A phenylalanine on a loop of this bacterial ATPase is the landmark of the site, which also takes in a tryptophan on a strand and a methionine on a helix. The binder is an 82-residue helical minibinder. Every structure and every effect on binding here comes from computational prediction, with nothing measured.

Target: MKKELKTSIEGKTLRMEWTCEAPRDSVFAAFTEKEQLEAWWGPEGWETMIKTFEFQPGGVWHYCMRCVDPAQGDFYGMESWGKAIFRHIHAPNTYSHADYFSDASGAISEHLPGSENVTTFLDHGETTLIVFESTYETEAAVQEVLGMGMKEGFTSQLYRLERLLTKR

Starting binder: SEEVREELRRILEEAREALEEGDKERFKEIARRLQRVIIEDFPPRYLPYSRYFLSSVLSSDGDFDLEEAAEALEERIEVLLR

Predicted starting complex, target first:
């Protein structure tokens, strides 16, 4: 993998930047159309099933990532549920949401911190600069996320997006 | 818990020993122990992204960079011990 996910921290905010090799309307659709999002969301070896996807202010995004890669050992077959509530949507430029860990019923975890997320799509013609800004409750939570492998895992996820949008 | 913290410290110590010995098979077993601790004793938010750094070790037939893998494991344990 030669392309690098540019990552920086400002206080409680993790900023990540990725130049996607596709026009902005195509990239925005991949983030905001349920079937496209299911095809690429999640790090390599995990598949996403979206239970609810209401792309509107106040709408719910409730999904499961399941490990489908037997080479990942005991993680194979395990599930991780997430729930987001959309806040602001200004298509095709930007949208925001609050993110939480959840269970299959949609109950939000009382013990896991949420985050506030903004995704911005900057139009560069045949490419798009995607800016992810994730704000956590503490600076320590940001360090924890990075230490747990978020950069590497999200990089693999963004390569899945590139494969979806560009023919090999 | 303190029992989990003690197990993490043991895993880290054994991983350093395996690195010193160049023992990739022992390191794979240690990585599997860490994986089980994460699954059983830590919040599920770590699962999809936290497992990514282990997948090359767990999937390989001894064809991974032991020094890089040990560095990643140590970094992970240091975060979990906070």
């Amino acid at each position: 993998m030669k392309k690098e996910l540019k990552t920086s921290i400002e206080g409680k905010t993790l900023r990540m930047e990725w130049t996607c090799e596709a026009p902005r309307d195509s990239v925005f659709a991949a983030f905001t159309e349920k079937e496209q999002l299911e095809a690429w969301w999640g790090p390599e070896g995990w598949e996403t099933m979206i239970k609810t996807f209401e792309f509107q202010p106040g709408g719910v995004w409730h999904y499961c990532m399941r490990c489908v890669d037997p080479a990942q050992g005991d993680f194979y077959g395990m599930e991780s549920w997430g729930k987001a509530i959309f806040r602001h949507i200004h298509a095709p430029n930007t949208y925001s949401h609050a993110d939480y860990f959840s269970d299959a019923s949609g109950a939000i975890s009382e013990h896991l911190p949420g985050s506030e997320n903004v995704t911005t799509f900057l139009d560069h013609g045949e490419t798009t600069l995607i800016v992810f800004e994730s704000t956590y409750e503490t600076e320590a939570a940001v360090q924890e996320v990075l230490g747990m492998g978020m950069k590497e895992g999200f990089t693999s996820q963004l390569y899945r997006l590139e494969r979806l949008l560009t023919k090999r | 818990s303190e029992e989990v913290r003690e197990e993490l410290r043991r895993i880290l110590e054994e991983a350093r020993e395996a690195l010193e010995e160049g023992d990739k098979e022992r390191f794979k077993e240690i990585a599997r122990r860490l994986q089980r601790v994460i699954i059983e004793d830590f919040p599920p938010r770590y699962l999809p992204y936290s497992r990514y750094f282990l997948s090359s070790v767990l999937s390989s037939d001894g064809d991974f960079d032991l020094e890089e893998a040990a560095e990643a494991l140590e970094e992970r344990i240091e975060v979990l011990l906070r």

Those three target residues are F75, W46 and M148. Each variant is compared with the best design so far, the parent.

The first variant makes I39E and Y49A. Binder I39 rests on target D74, F75 and M78, while Y49 touches target P43, M150, G153 and F154 and hydrogen-bonds to Q157. Checked in silico, the pair looks like a downgrade. No reliable pose emerges, but losing a large ring and putting an acid beside target D74 could both hurt.

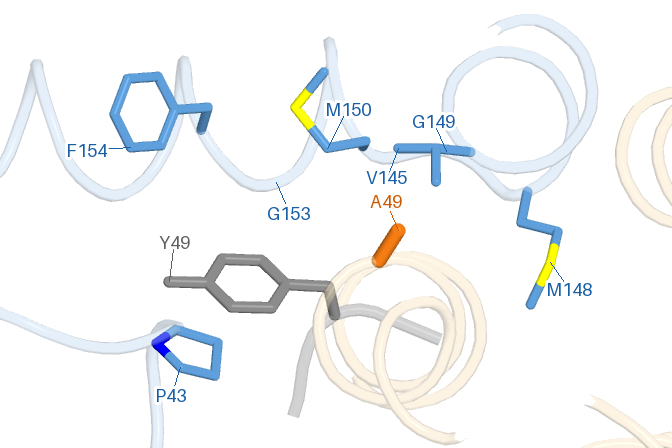
Y49A near target P43, M150 and F154, with the old side chain gray, the new one orange and target residues blue. Each close-up shows one of several predicted models, with close polar atoms joined by dashes; the text counts only contacts that most of the models share.

Next come L58R and R76K. Binder L58 grazes target A71 and Q72, and R76 lies against target M148, hydrogen-bonding to its backbone. Given these substitutions, the binder is expected to bind about as well as before, so the parent stays. The pose is uncertain, leaving no contacts to explain the tie.

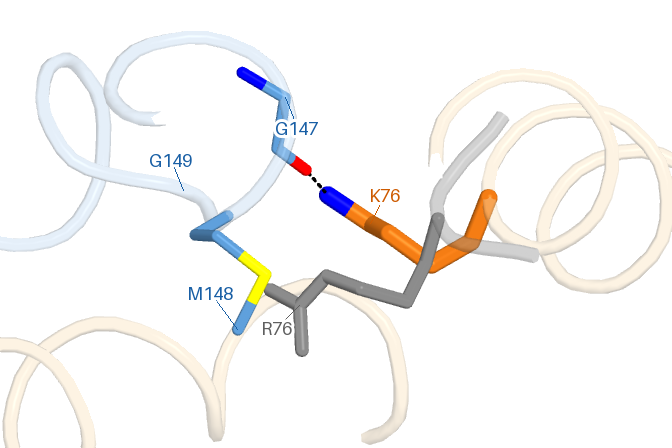
R76K beside target G147, M148 and G149.

Q35N and S59N change a glutamine that touches target D74 and F75 and hydrogen-bonds to the Q72 and D74 backbones, and a serine that skims target A71. Predicted binding is worse than the parent's. The binder cannot be placed with confidence; perhaps asparagine is too short to keep the glutamine's contacts.

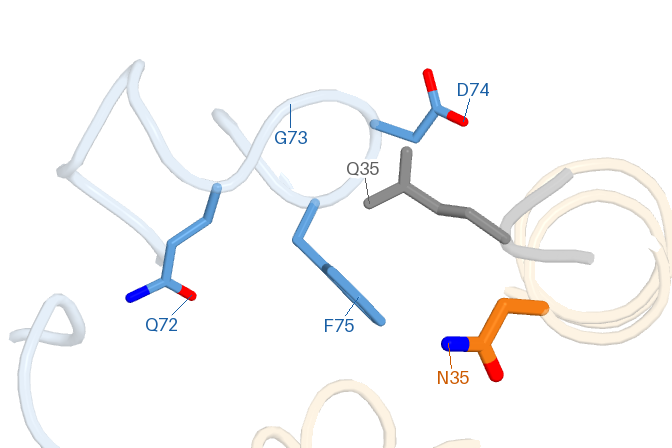
Q35N beside target Q72, D74 and F75.

Q35Y and I39Y replace two binder residues that both lean on target D74 and F75. Following these substitutions, the complex is predicted to be less stable. There is no dependable pose, though two bulky rings may crowd that loop.

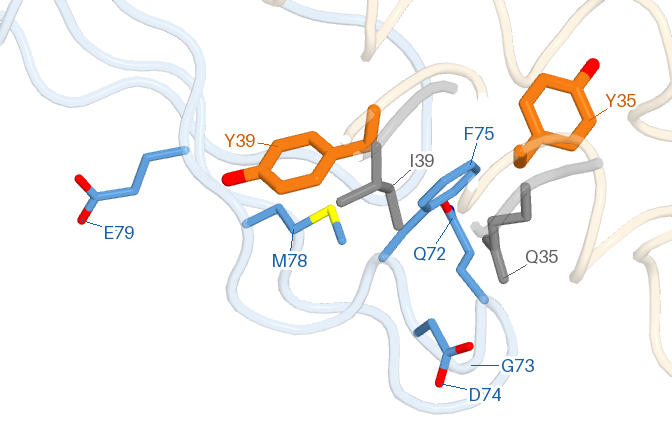
Q35Y and I39Y near target D74, F75 and M78.

Another variant combines Q35L, P44E and Y46K. Binder Q35 has its hydrogen bonds to the target loop, P44 brushes target S80, and Y46 lies on target E144 and M148. In silico this looks like an upgrade, and it becomes the parent. L35 keeps contact with target D74 and F75 without the hydrogen bonds, binder E44 meets target H111, and K46 touches target M148. The pose also shifts, bringing binder P48 and Y49 onto target F101, so the gain may reflect the new seating as much as any one side chain.

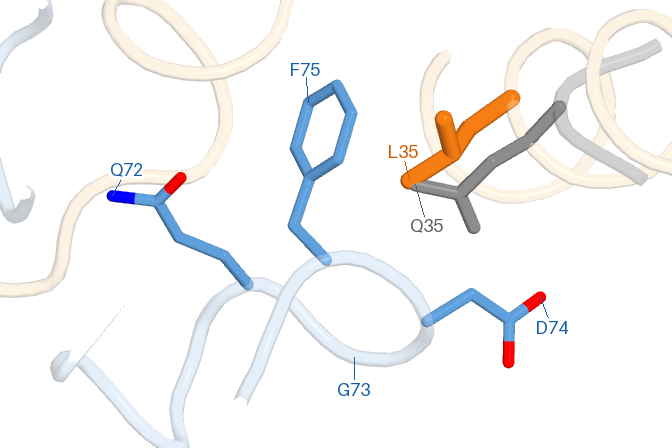
Q35L next to target D74 and F75.

Now take L35R, R51N and F64G. Binder L35 sits on target D74 and F75, R51 touches target P43, W46 and F75 and hydrogen-bonds to S80, and F64 just reaches target K2. With these substitutions the binder is predicted to bind far worse. No clear pose results, but disturbing two neighbours of target F75 at once is a plausible cause.

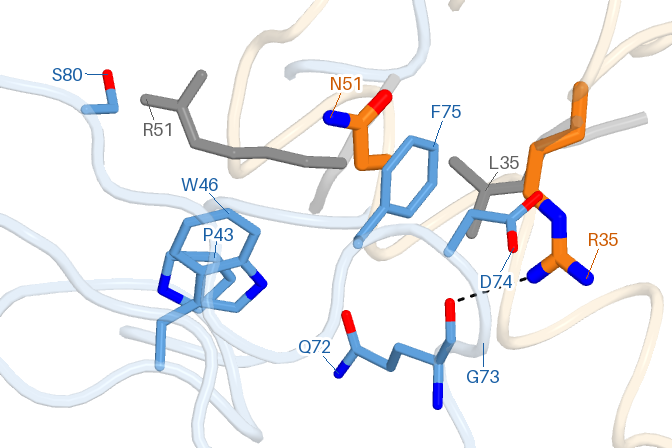
R51N and L35R around target W46, D74, F75 and S80.

P48R and R51I replace a proline lying on target F101 and L112, and that same arginine by target W46 and F75. Modelled binding is better than the parent's, and both are kept. R48 holds on to target F101 and adds hydrogen bonds to the W81 and S102 backbones, which proline cannot donate. I51 rests on target W46 and F75, whose rings probably suit a nonpolar partner. Binder K46 also gains a salt bridge to target E144.

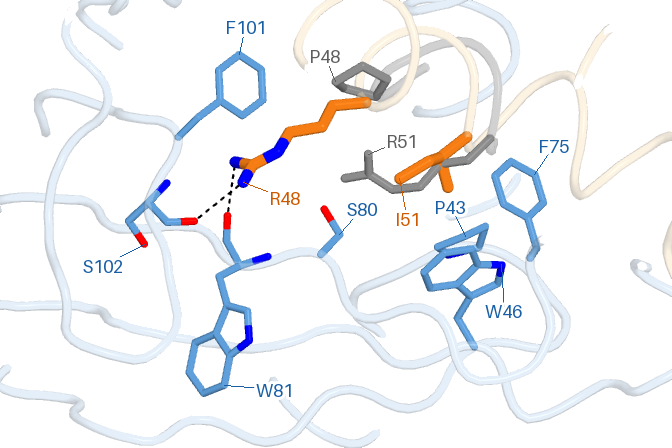
R51I and P48R among target W46, F75, W81, F101 and S102.

I51K and L54K alter two binder residues on target F75, with I51 also touching target W46. Following them, the computed complex is far less stable. Its geometry is unresolved, but burying two charges against an aromatic patch would be expected to cost a lot.

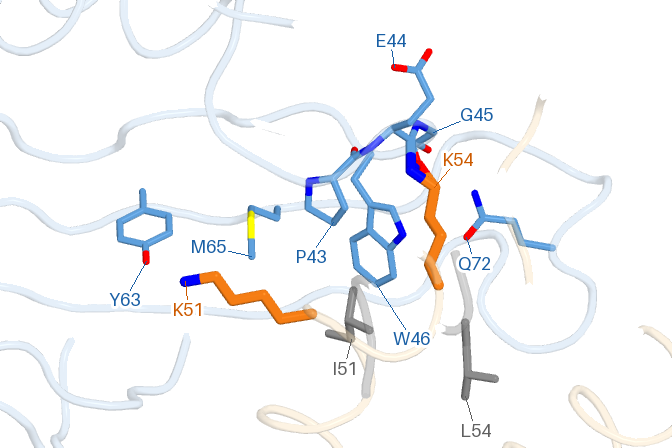
I51K and L54K near target P43, W46 and Q72.

Then come Y49F and F53L. Binder Y49 now contacts target F101, E144, V145 and M148, while F53 grazes target M148. The computational check reads as a downgrade. F49 keeps only target F101 and M148, L53 has no lasting contact, and binder R32 loses its hydrogen bond to target A71. The tyrosine hydroxyl may help fill this spot, although the two effects are not separated.

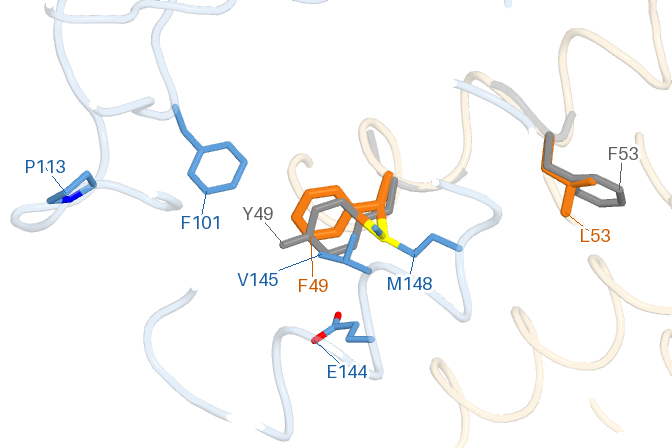
Y49F and F53L near target F101, E144, V145 and M148.

R48K and L58R replace the arginine bonded to the backbone of target W81 and S102, and a leucine resting on target Q72. Given both, the binder is expected to bind much worse. No trustworthy pose is available. Lysine cannot reproduce arginine's spread of hydrogen-bond donors, and L58R appeared in an earlier neutral variant, so R48K is the likelier culprit, though that earlier parent sat differently.

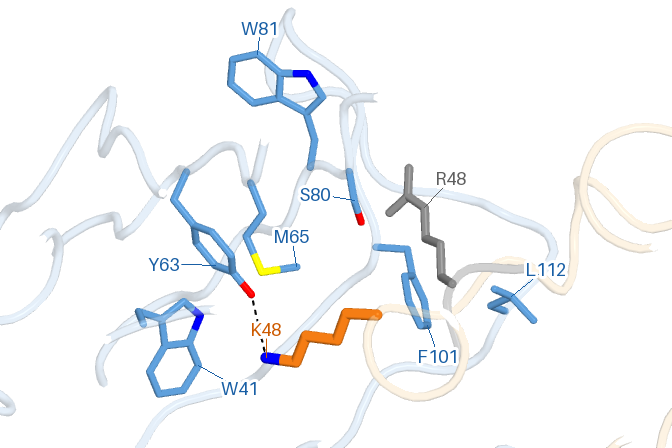
R48K near target S80, W81 and F101.

Consider R32F, F53H and R76W. Binder R32 hydrogen-bonds to the backbone of target A71, and F53 skims target M148. R76 bonds to the target G147 and M148 backbones and forms a salt bridge with E152. Predicted binding falls far below the parent's. F32 lies on target Q72 and G73, H53 makes only glancing contact, and W76 touches just target M148. The rings apparently do not repay the lost polar interactions.

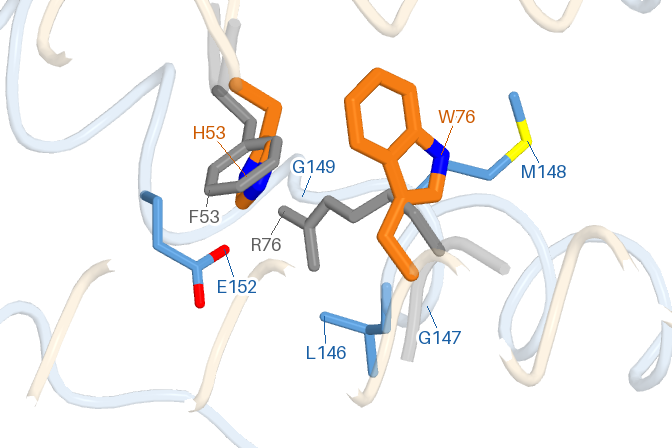
R76W and F53H by target G147, M148, G149 and E152.

I51T, L58I and S59I involve the isoleucine on target W46 and F75, the leucine on target Q72, and a serine brushing target E44, D69 and Q72. Afterwards the complex is expected to be much less stable. Its pose is uncertain, but a smaller, more polar threonine may cover the aromatic patch poorly, consistent with the asparagine and lysine variants at binder position 51.

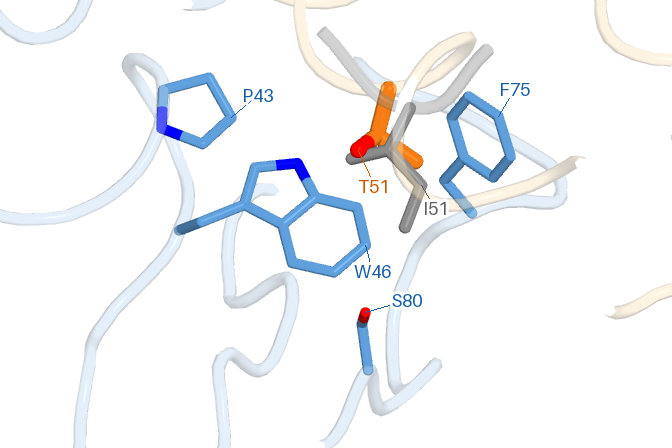
I51T beside target P43, W46, F75 and S80.

The next variant carries S56A, R76M and R82Q. Binder S56 and R82 have no persistent target contact, while R76 engages target G147, M148 and E152. Checked in silico, it looks like an upgrade, and all three carry forward. M76 lies against target M148 and makes a main-chain hydrogen bond with the G147 backbone, A56 grazes target S156, and Q82 stays clear. The salt bridge seems dispensable here, perhaps because a flexible nonpolar chain fits well against the target's methionine.

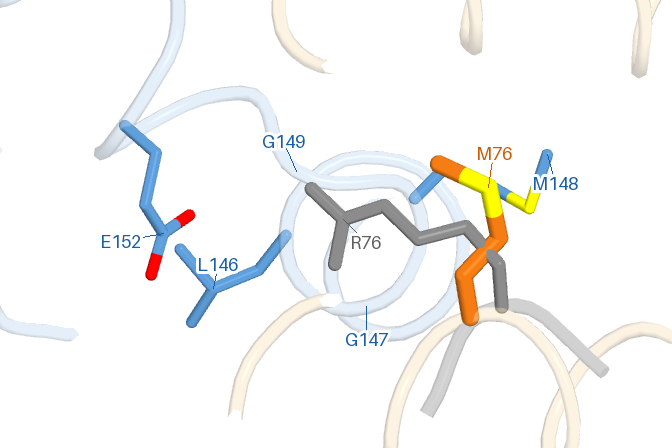
R76M beside target G147, M148 and E152.

Y52G and A72T change a tyrosine on target P43 and G153 and an alanine on target E152. With this pair the binder is predicted to bind better, and it becomes the parent. G52 only brushes the tyrosine's old partners, while T72 adds a hydrogen bond to target E152. That bond, relief of crowding at binder position 52, or both could account for the gain.

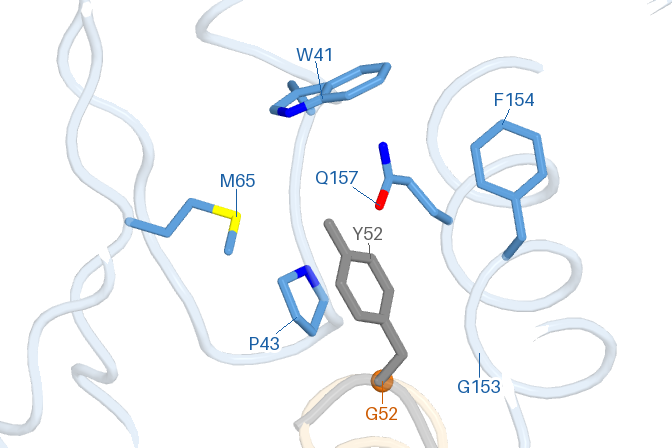
Y52G near target P43, G153 and Q157.

L47F and F53M replace a leucine touching target M78 and a phenylalanine now lying on target G149 and E152. Computed binding is far worse than the parent's. F47 keeps target M78 and adds F75, and M53 retains both partners, so the contacts do not explain the drop.

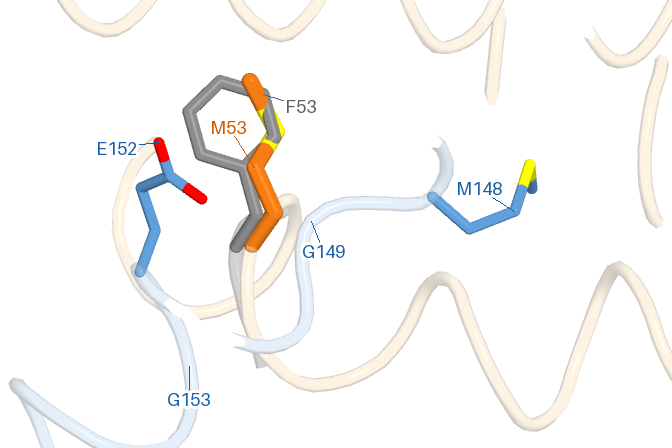
F53M beside target G149 and E152.

S50D, T72N and V79E come together. Binder S50 skims target F75 and M148, T72 hydrogen-bonds to target E152, and V79 sits on target G147 and M148. Following these substitutions, the modelled complex is far less stable. D50 and N72 keep the old contacts, but E79 lands near target E144, and binder K46 loses its salt bridge to that residue. Repulsion between the acids is a reasonable suspect.

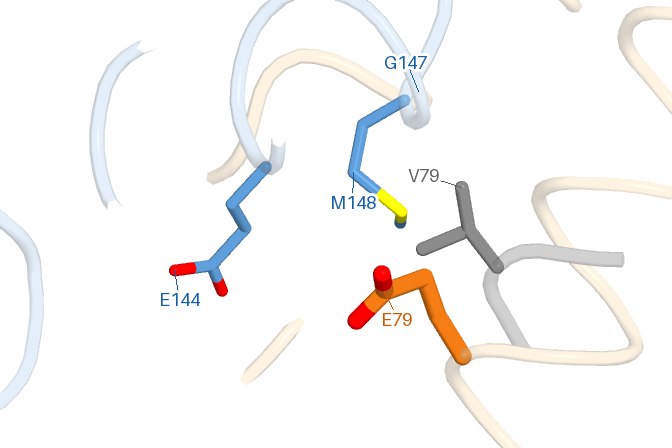
V79E near target E144, G147 and M148.

L54P and E68V change a leucine on target F75 and a glutamate with no regular target contact. In silico, this looks like a downgrade. P54 still touches target F75 and V68 stays off the target, but nearby contacts rearrange, and binder R32 loses its bond to target A71. Proline lacks a backbone NH and may distort this helix.

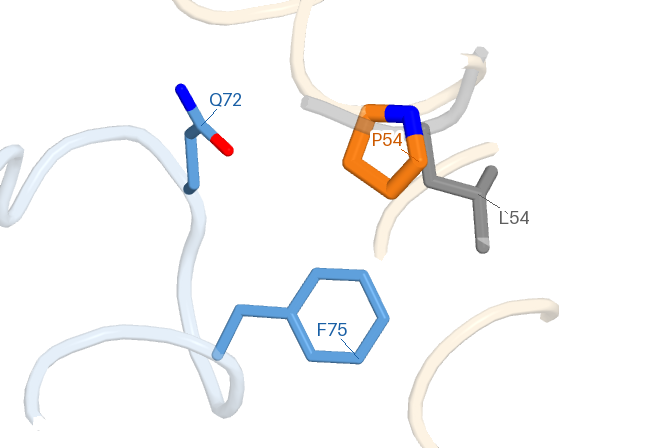
L54P beside target Q72 and F75.

The best design overall carries Q35L, P44E, Y46K, P48R, R51I, Y52G, S56A, A72T, R76M and R82Q. It is predicted to bind far better than the start, with a confidently modelled interface.

Final binder: SEEVREELRRILEEAREALEEGDKERFKEIARRLLRVIIEDFPERKLRYSIGFLSAVLSSDGDFDLEEAAETLEEMIEVLLQ

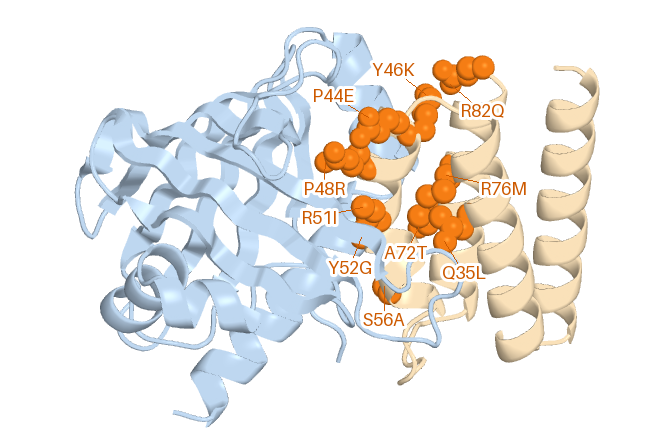
The final complex, with the target pale blue, the binder pale orange and side chains that differ from the start as orange spheres.

Since every variant bundles substitutions, preferences at single positions are inferences. The predictions favor aliphatic binder residues around target F75 and W46, namely L35, I51 and L54. At target F101 they favor binder R48, which also hydrogen-bonds to the target's strand, and Y49, which reaches across to target M148. That methionine is covered by nonpolar binder M76, V79 and L80. Around the edges, binder R45 and K46 pair with target E144, T72 donates a hydrogen bond to target E152, and R32 holds the backbone of target A71, while position 52 can do without a side chain.

They disfavor charged or small polar replacements in the binder's aliphatic cluster, an acid facing target E144, lysine in place of R48, and proline at 54. Extra bulk is no shortcut either, as the variants that put new aromatic rings at binder positions 32, 35, 39, 47 or 76 are all predicted to bind worse.